# Side-chain replacements in a minibinder against the chaperone NapD

The binder covered a surface of β-strands on NapD from Alphaproteobacteria, where valines, an isoleucine and a tyrosine lay among polar and charged side chains. All structures and binding outcomes described here were predicted by computation, and none was measured.

Target sequence: MNSSVHIASLVVQCRPEKLGQVQTAIAAEPGTEIHAADPAGKLVVVVETATEGAITDLSFRLGHTDGVLSCNLVYHAVDDGEAAPFQGSSA

Starting 63-residue minibinder: RKLYDALPNDPRRSAAFLGIAYMRLENGDSEKEEILDILLDIIENSKNPEFRRAAKRIYEKFA

Predicted starting complex, target first:
């Protein structure tokens, strides 16, 4: 397993009539989760990857997906497994 | 939800919070002032430098 995990959030704007197709394309990407979507075509996507490069590659692919007008990286963090595990951290 | 009022201890929740904040600020709705106040709290008080920097970028874009 990887010793580090990269977590990022992307805000995707797409044409509203393409929202369903874009949601499907995002859901097909490994490690993604859609946390918000609105009828105007905005989506909040959180991704967990093994590398920083995978985030950049995903952002590029989404920005070149039919119907997508923009894809903006909002946050990027590295969850280093050498610190405390995030699950049940208070226990 | 506590994600809007407090610093999340999960980077996945941090990412989701900032993404939703960005989306709402870009939409320009009546919550803008409240969201900007939360971003300032993150900028001033978070011990996570990546979280502070991201909150600052968003704040500066929409303030």
């Amino acid at each position: 397993m990887n010793s580090s995990v990269h977590i990022a959030s992307l805000v995707v704007q797409c044409r509203p009539e393409k929202l369903g197709q874009v949601q499907t394309a995002i859901a097909a990407e490994p490690g993604t989760e859609i946390h918000a979507a609105d009828p105007a075509g905005k989506l909040v996507v959180v991704v967990e990857t093994a590398t920083e490069g995978a985030i950049t590659d995903l952002s590029f692919r989404l920005g070149h997906t039919d119907g997508v007008l923009s894809c903006n990286l909002v946050y990027h963090a590295v969850d280093d497994g050498e610190a405390a595990p995030f699950q049940g951290s208070s226990a | 939800r506590k994600l809007y009022d407090a610093l999340p201890n999960d980077p996945r929740r941090s990412a989701a919070f900032l993404g939703i904040a960005y989306m709402r600020l870009e939409n320009g709705d009546s919550e803008k002032e409240e969201i900007l106040d939360i971003l300032l709290d993150i900028i001033e008080n978070s011990k996570n430098p990546e979280f502070r920097r991201a909150a600052k970028r968003i704040y500066e874009k929409f303030a």

Binder helix 2 supplied most of the contacts, and helix 4 met target Val74 and Tyr75. Each variant was compared with the template, the best design up to that point.

## Helix 2 and the adjoining helix 4

With leucine in place of binder Ala15, the interface was predicted to bind far worse. The alanine had rested against target Ser9, Val46 and Tyr75, with a backbone hydrogen bond to Ser9. The variant could not be placed reliably, suggesting that leucine did not fit.

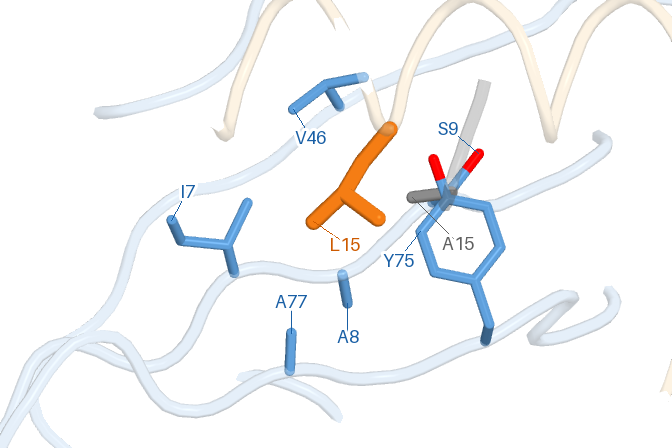
Leucine (orange) in place of binder Ala15 (gray), with target residues including Ser9, Val46 and Tyr75 in blue. The close-ups each come from a single predicted structure, whose polar contacts are dashed; the description keeps to bonds found in a majority of the models.

The computed outcome of arginine in place of binder Lys61 was no real change in binding. Both are positively charged, and neither made lasting contact with NapD from this helix 4 position.

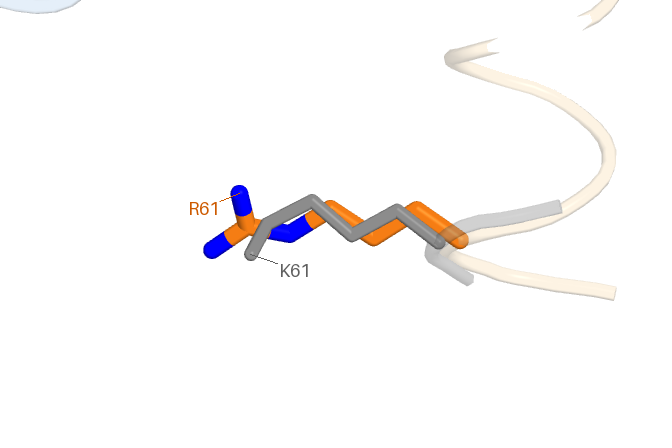
Arginine in place of binder Lys61, with no target residue near enough to show.

With arginine in place of binder Ala16 and tyrosine in place of Arg57, expected binding was on par with the template's. Arg16 lay against target His35 as alanine had. Tyr57 gave up a hydrogen bond to the target Val74 backbone and only grazed that strand. Binder Phe51 left target Tyr75, while binder Tyr22 gained a hydrogen bond to target Asn72 and binder Glu50 met target Ala77, so gains may have offset losses.

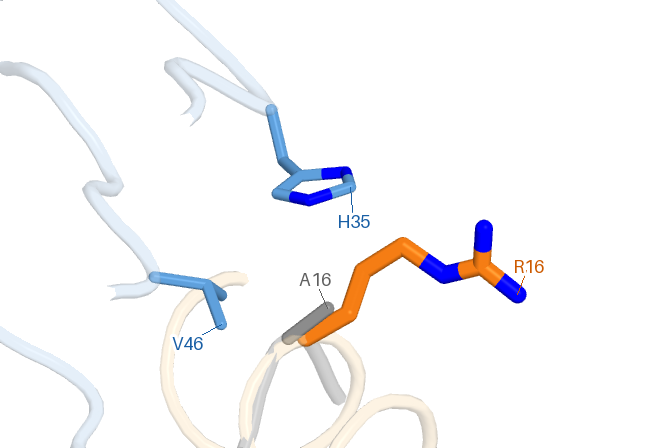
Arginine in place of binder Ala16, beside target His35 and Val46.

The variant with isoleucine in place of binder Ala54 and tryptophan in place of Ile58 was modelled to bind worse. These helix 4 positions still touched target Tyr75 and Val74, respectively. The added bulk found no new partner and may have crowded the helix, though the replacements were not tested separately.

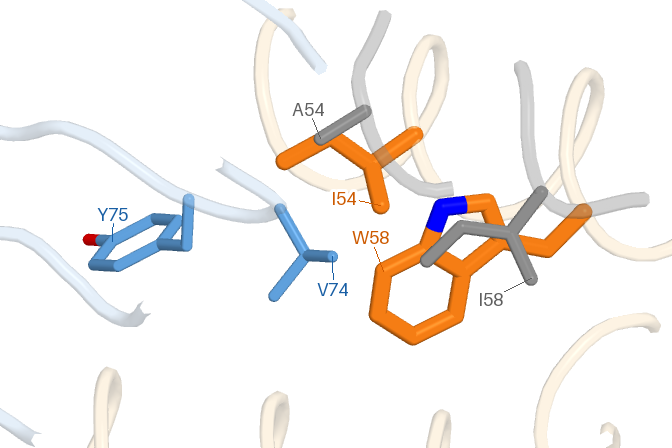
Isoleucine and tryptophan in place of binder Ala54 and Ile58, with target Val74 and Tyr75.

Serine in place of binder Ala15 brought a predicted loss of binding. The backbone hydrogen bond to target Ser9 and the contact with Val46 survived, but packing against Ser9 and Tyr75 did not, and binder Ser14 also lost target Tyr75. A hydroxyl is costly to bury and probably suited this largely nonpolar spot poorly.

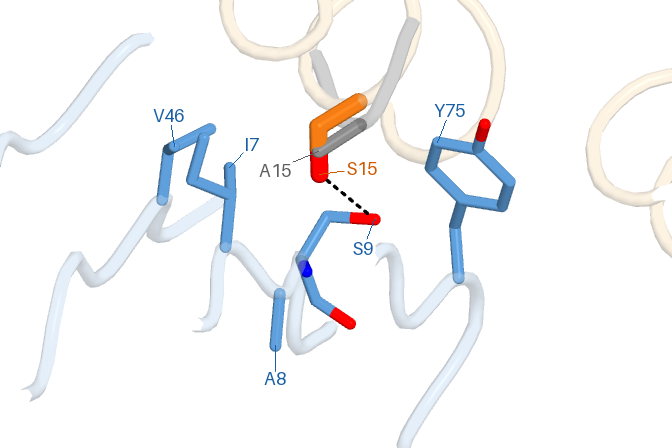
Serine in place of binder Ala15, near target Ser9, Val46 and Tyr75.

For valine in place of binder Gly19, binding was expected to be far weaker than the template's. This helix 2 glycine had just brushed target Ser9, Val11, Val44 and Val74. No dependable bound arrangement emerged with valine, whose branched side chain plausibly held the helix off the strands.

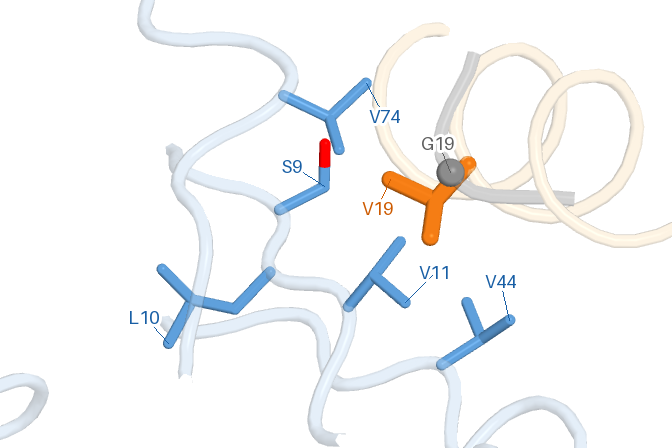
Valine in place of binder Gly19, facing target Ser9, Val11, Val44 and Val74.

With leucine in place of binder Asp10 and isoleucine in place of Tyr22, the modelled interface bound worse. Loop position 10 had no stable partner with either residue. Ile22 kept the contacts with target Val11 and Val74, and binder Met23 gained one with target Asp38. Losing the broad aromatic ring may have mattered, but the contacts did not explain the decline.

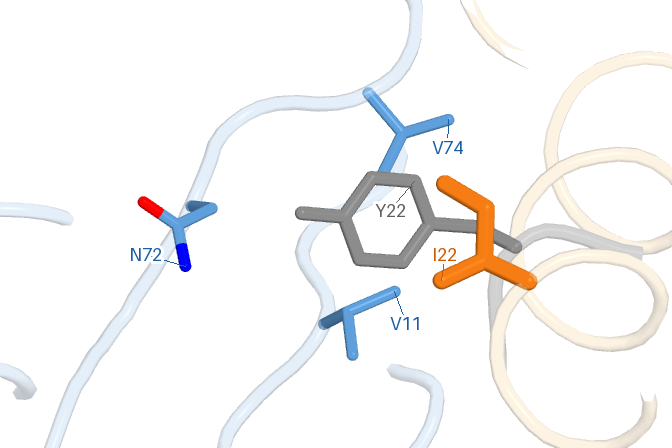
Isoleucine in place of binder Tyr22, with target Val11, Asn72 and Val74.

## Around target Val74 and Tyr75

Methionine in place of binder Leu18 produced no real change in predicted binding. Both lay against target Tyr75, whose ring apparently accepted either similarly sized hydrophobic partner from helix 2.

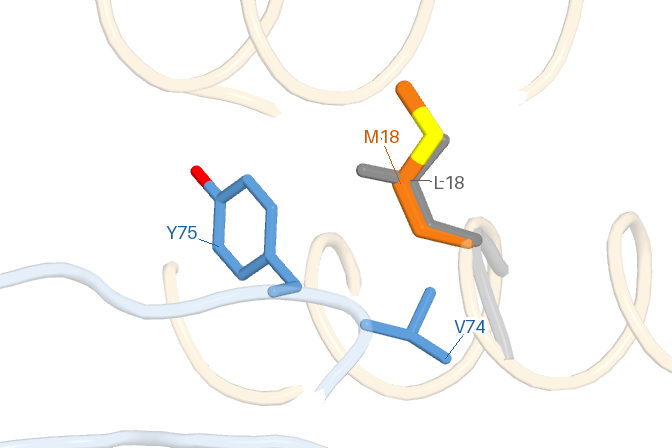
Methionine in place of binder Leu18, beside target Val74 and Tyr75.

With valine in place of binder Ile58, binding was expected to match the template's. The shorter side chain scarcely reached target Val74, against which isoleucine had packed, implying that this contact contributed little.

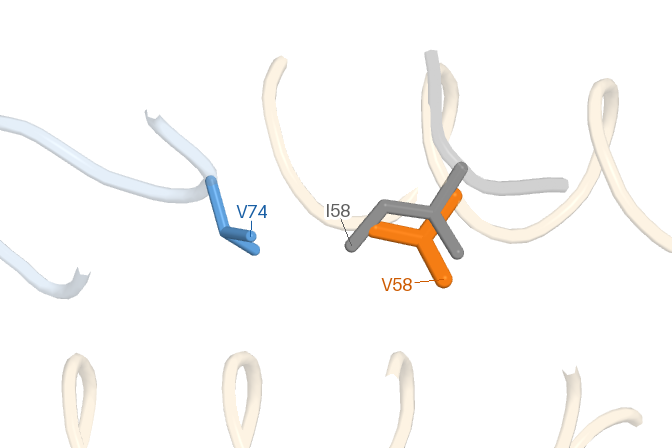
Valine in place of binder Ile58, next to target Val74.

## The target-facing side of helix 2 and the residues before it

The variant with isoleucine in place of both binder Ala16 and Tyr22 was predicted to bind worse. Ile16 stayed against target His35, while Ile22 kept target Val74 but lost Val11. Binder Arg12 parted from target Ile7, and binder Met23 reached target Asp38. Both variants carrying Ile22 had now fallen behind, which cast suspicion on that replacement without isolating it.

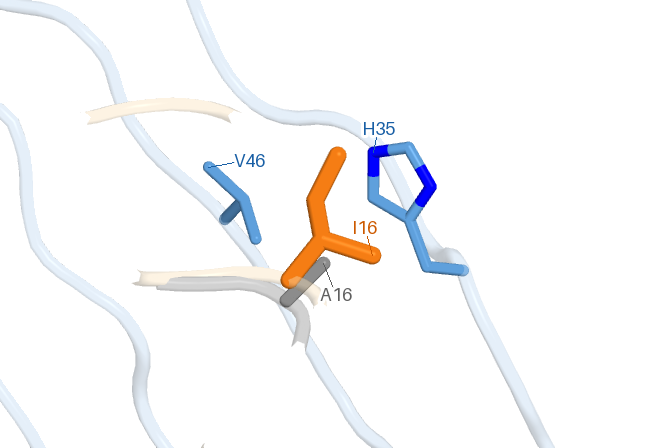
Isoleucine in place of binder Ala16, with target His35 and Val46.

The outcome of lysine in place of binder Arg12 was essentially unchanged computed binding. Lysine retained the contact with target Ile7 and the salt bridge to Glu48, lost target Phe86, and traded the bridge to target Asp79 for one to Glu33. This acidic patch seemed to accept either positive side chain.

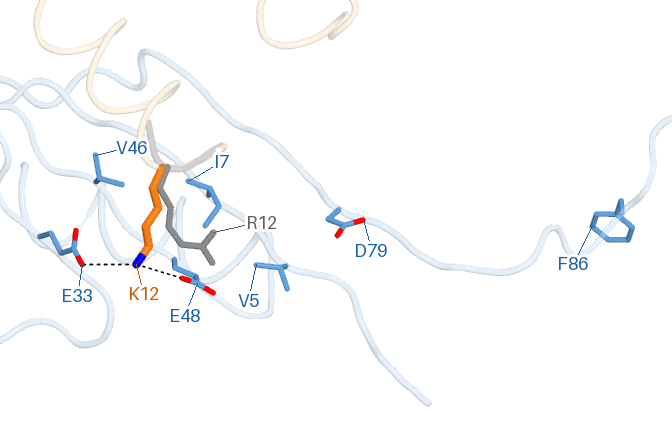
Lysine in place of binder Arg12, among target Ile7, Glu33, Glu48, Asp79 and Phe86.

With serine in place of binder Arg1 and alanine in place of Gly19, expected binding was stronger than the template's. Position 1 held no persistent contact before or after. Ala19 settled against target Val44 and Val74, which glycine had only skimmed, although binder Ala15 lost target Val46. A methyl group plausibly filled a gap too small for valine, but neither replacement was tested alone. Both were carried forward in the new template.

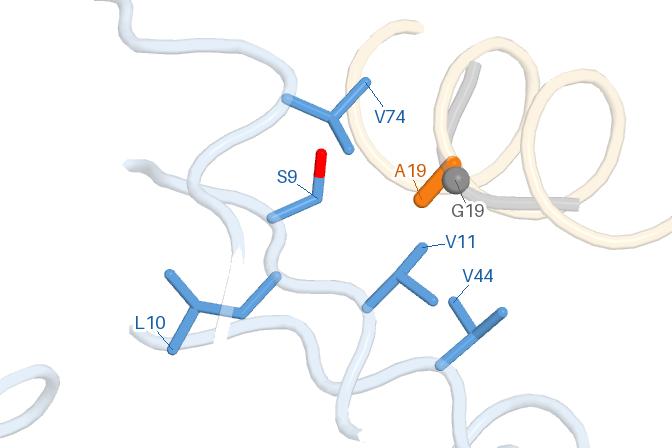
Alanine in place of binder Gly19, facing target Ser9, Val11, Val44 and Val74.

With histidine in place of binder Ala15, the interface was computed to bind far worse. Alanine had sat against target Ser9 and hydrogen-bonded to it through the backbone, whereas the variant yielded no trustworthy complex. Like leucine, the ring was probably too large.

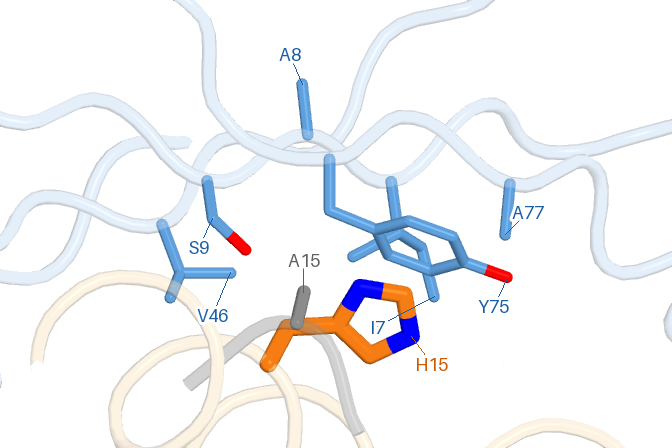
Histidine in place of binder Ala15, near target Ser9, Val46 and Tyr75.

Glycine in place of binder Ala15, together with tyrosine in place of Ala16, caused a large predicted loss of binding. Gly15 kept only the backbone hydrogen bond to target Ser9, while Tyr16 touched target His35 and Val44. Binder Ala19, Ile20 and Met23 lost target Val74, Val44 and Ala36, respectively, although binder Arg12 gained target Val46 and binder Tyr22 gained target Asn72. Glycine may have loosened the helix, or tyrosine may have displaced it.

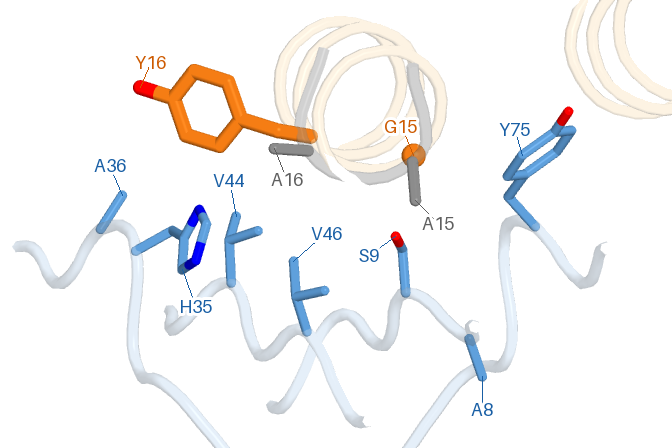
Glycine and tyrosine in place of binder Ala15 and Ala16, with target Ser9, His35 and Val44.

For lysine in place of binder Asn9, expected binding was level with the template's. Neither residue engaged NapD steadily from helix 1. Binder Arg12 lost its packing against target Glu48 at no evident cost.

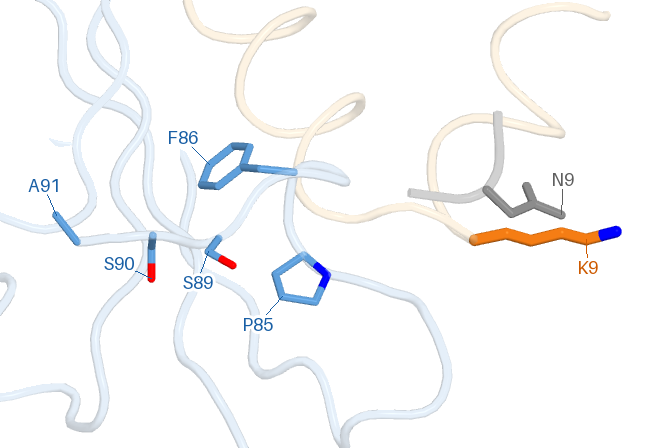
Lysine in place of binder Asn9, with target Pro85, Phe86 and Ser89.

The variant with methionine in place of binder Leu7 and histidine in place of Ala15 was modelled to bind far worse. Leu7, in helix 1, had lacked a regular target partner, whereas Ala15 had contacted target Ser9. The variant's position on NapD was uncertain, an effect that histidine alone had already produced.

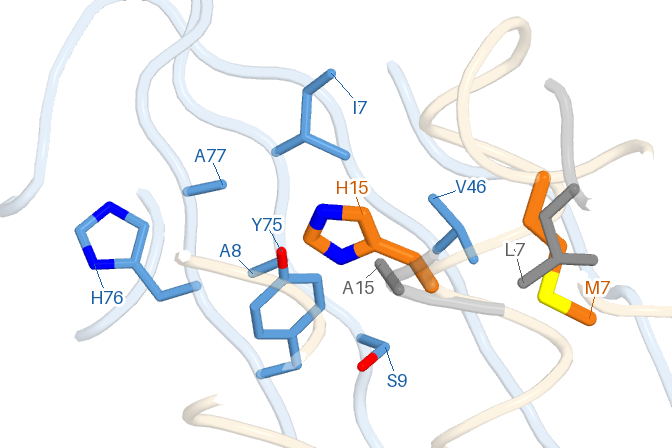
Methionine and histidine in place of binder Leu7 and Ala15, with target Ser9, Val46 and Tyr75.

The outcome of isoleucine in place of binder Ala16 was a predicted gain in binding. Isoleucine kept target His35 and also reached Val46, probably covering nonpolar surface that alanine could not. Binder Tyr22 met target Asn72, and binder Arg57 recovered its hydrogen bond to the target Val74 backbone. Binder Arg12 bridged to target Glu33 instead of Asp79 and lost packing against target Ile7 and Glu48. Ile16 was carried forward. Its earlier, poorer showing had come alongside Ile22 and on a template with Gly19, so context apparently mattered.

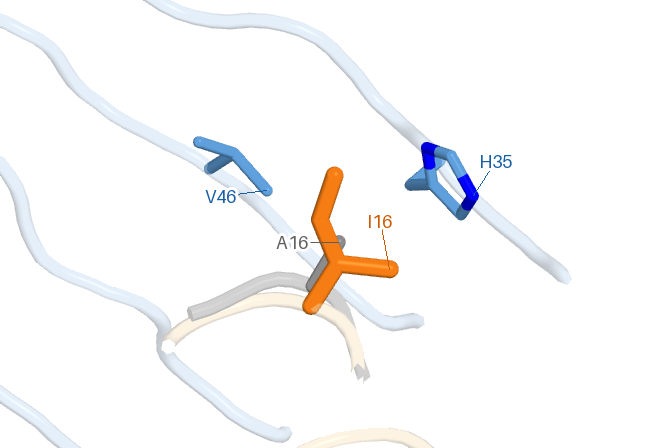
Isoleucine in place of binder Ala16, beside target His35 and Val46.

## The interface as a whole

The best design carried serine in place of Arg1, isoleucine in place of Ala16 and alanine in place of Gly19. It was predicted to bind far better than the starting design, and its interface was modelled with confidence.

Final sequence: SKLYDALPNDPRRSAIFLAIAYMRLENGDSEKEEILDILLDIIENSKNPEFRRAAKRIYEKFA

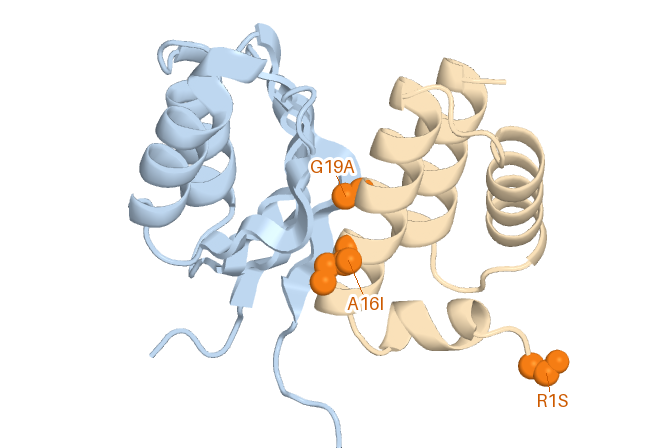
The final complex, with NapD in pale blue, the binder in pale orange, and binder Ser1, Ile16 and Ala19 as orange spheres.

The predictions favored small, nonpolar residues where helix 2 lay close to the strands. Alanine suited binder position 15, against target Ser9 and Tyr75, and appeared to suit position 19, against target Val44. Position 16 had room for isoleucine over target His35 and Val46, and position 12 accepted either arginine or lysine near target Glu48.

Around this core, the favored design set binder Leu18, Phe51 and Ala54 against target Tyr75, binder Ile20 and Met23 against target Val44, and binder Tyr22 over target Val11 and Val74. Binder Glu26 paired with target Lys42, and binder Arg57 hydrogen-bonded to the target backbone.

The predictions argued most clearly against bulk at binder positions 15 and 19, and also against serine at 15. Less certainly, because the replacements came in pairs, they disfavored isoleucine at 22, glycine at 15 with tyrosine at 16, and enlarging positions 54 and 58 together.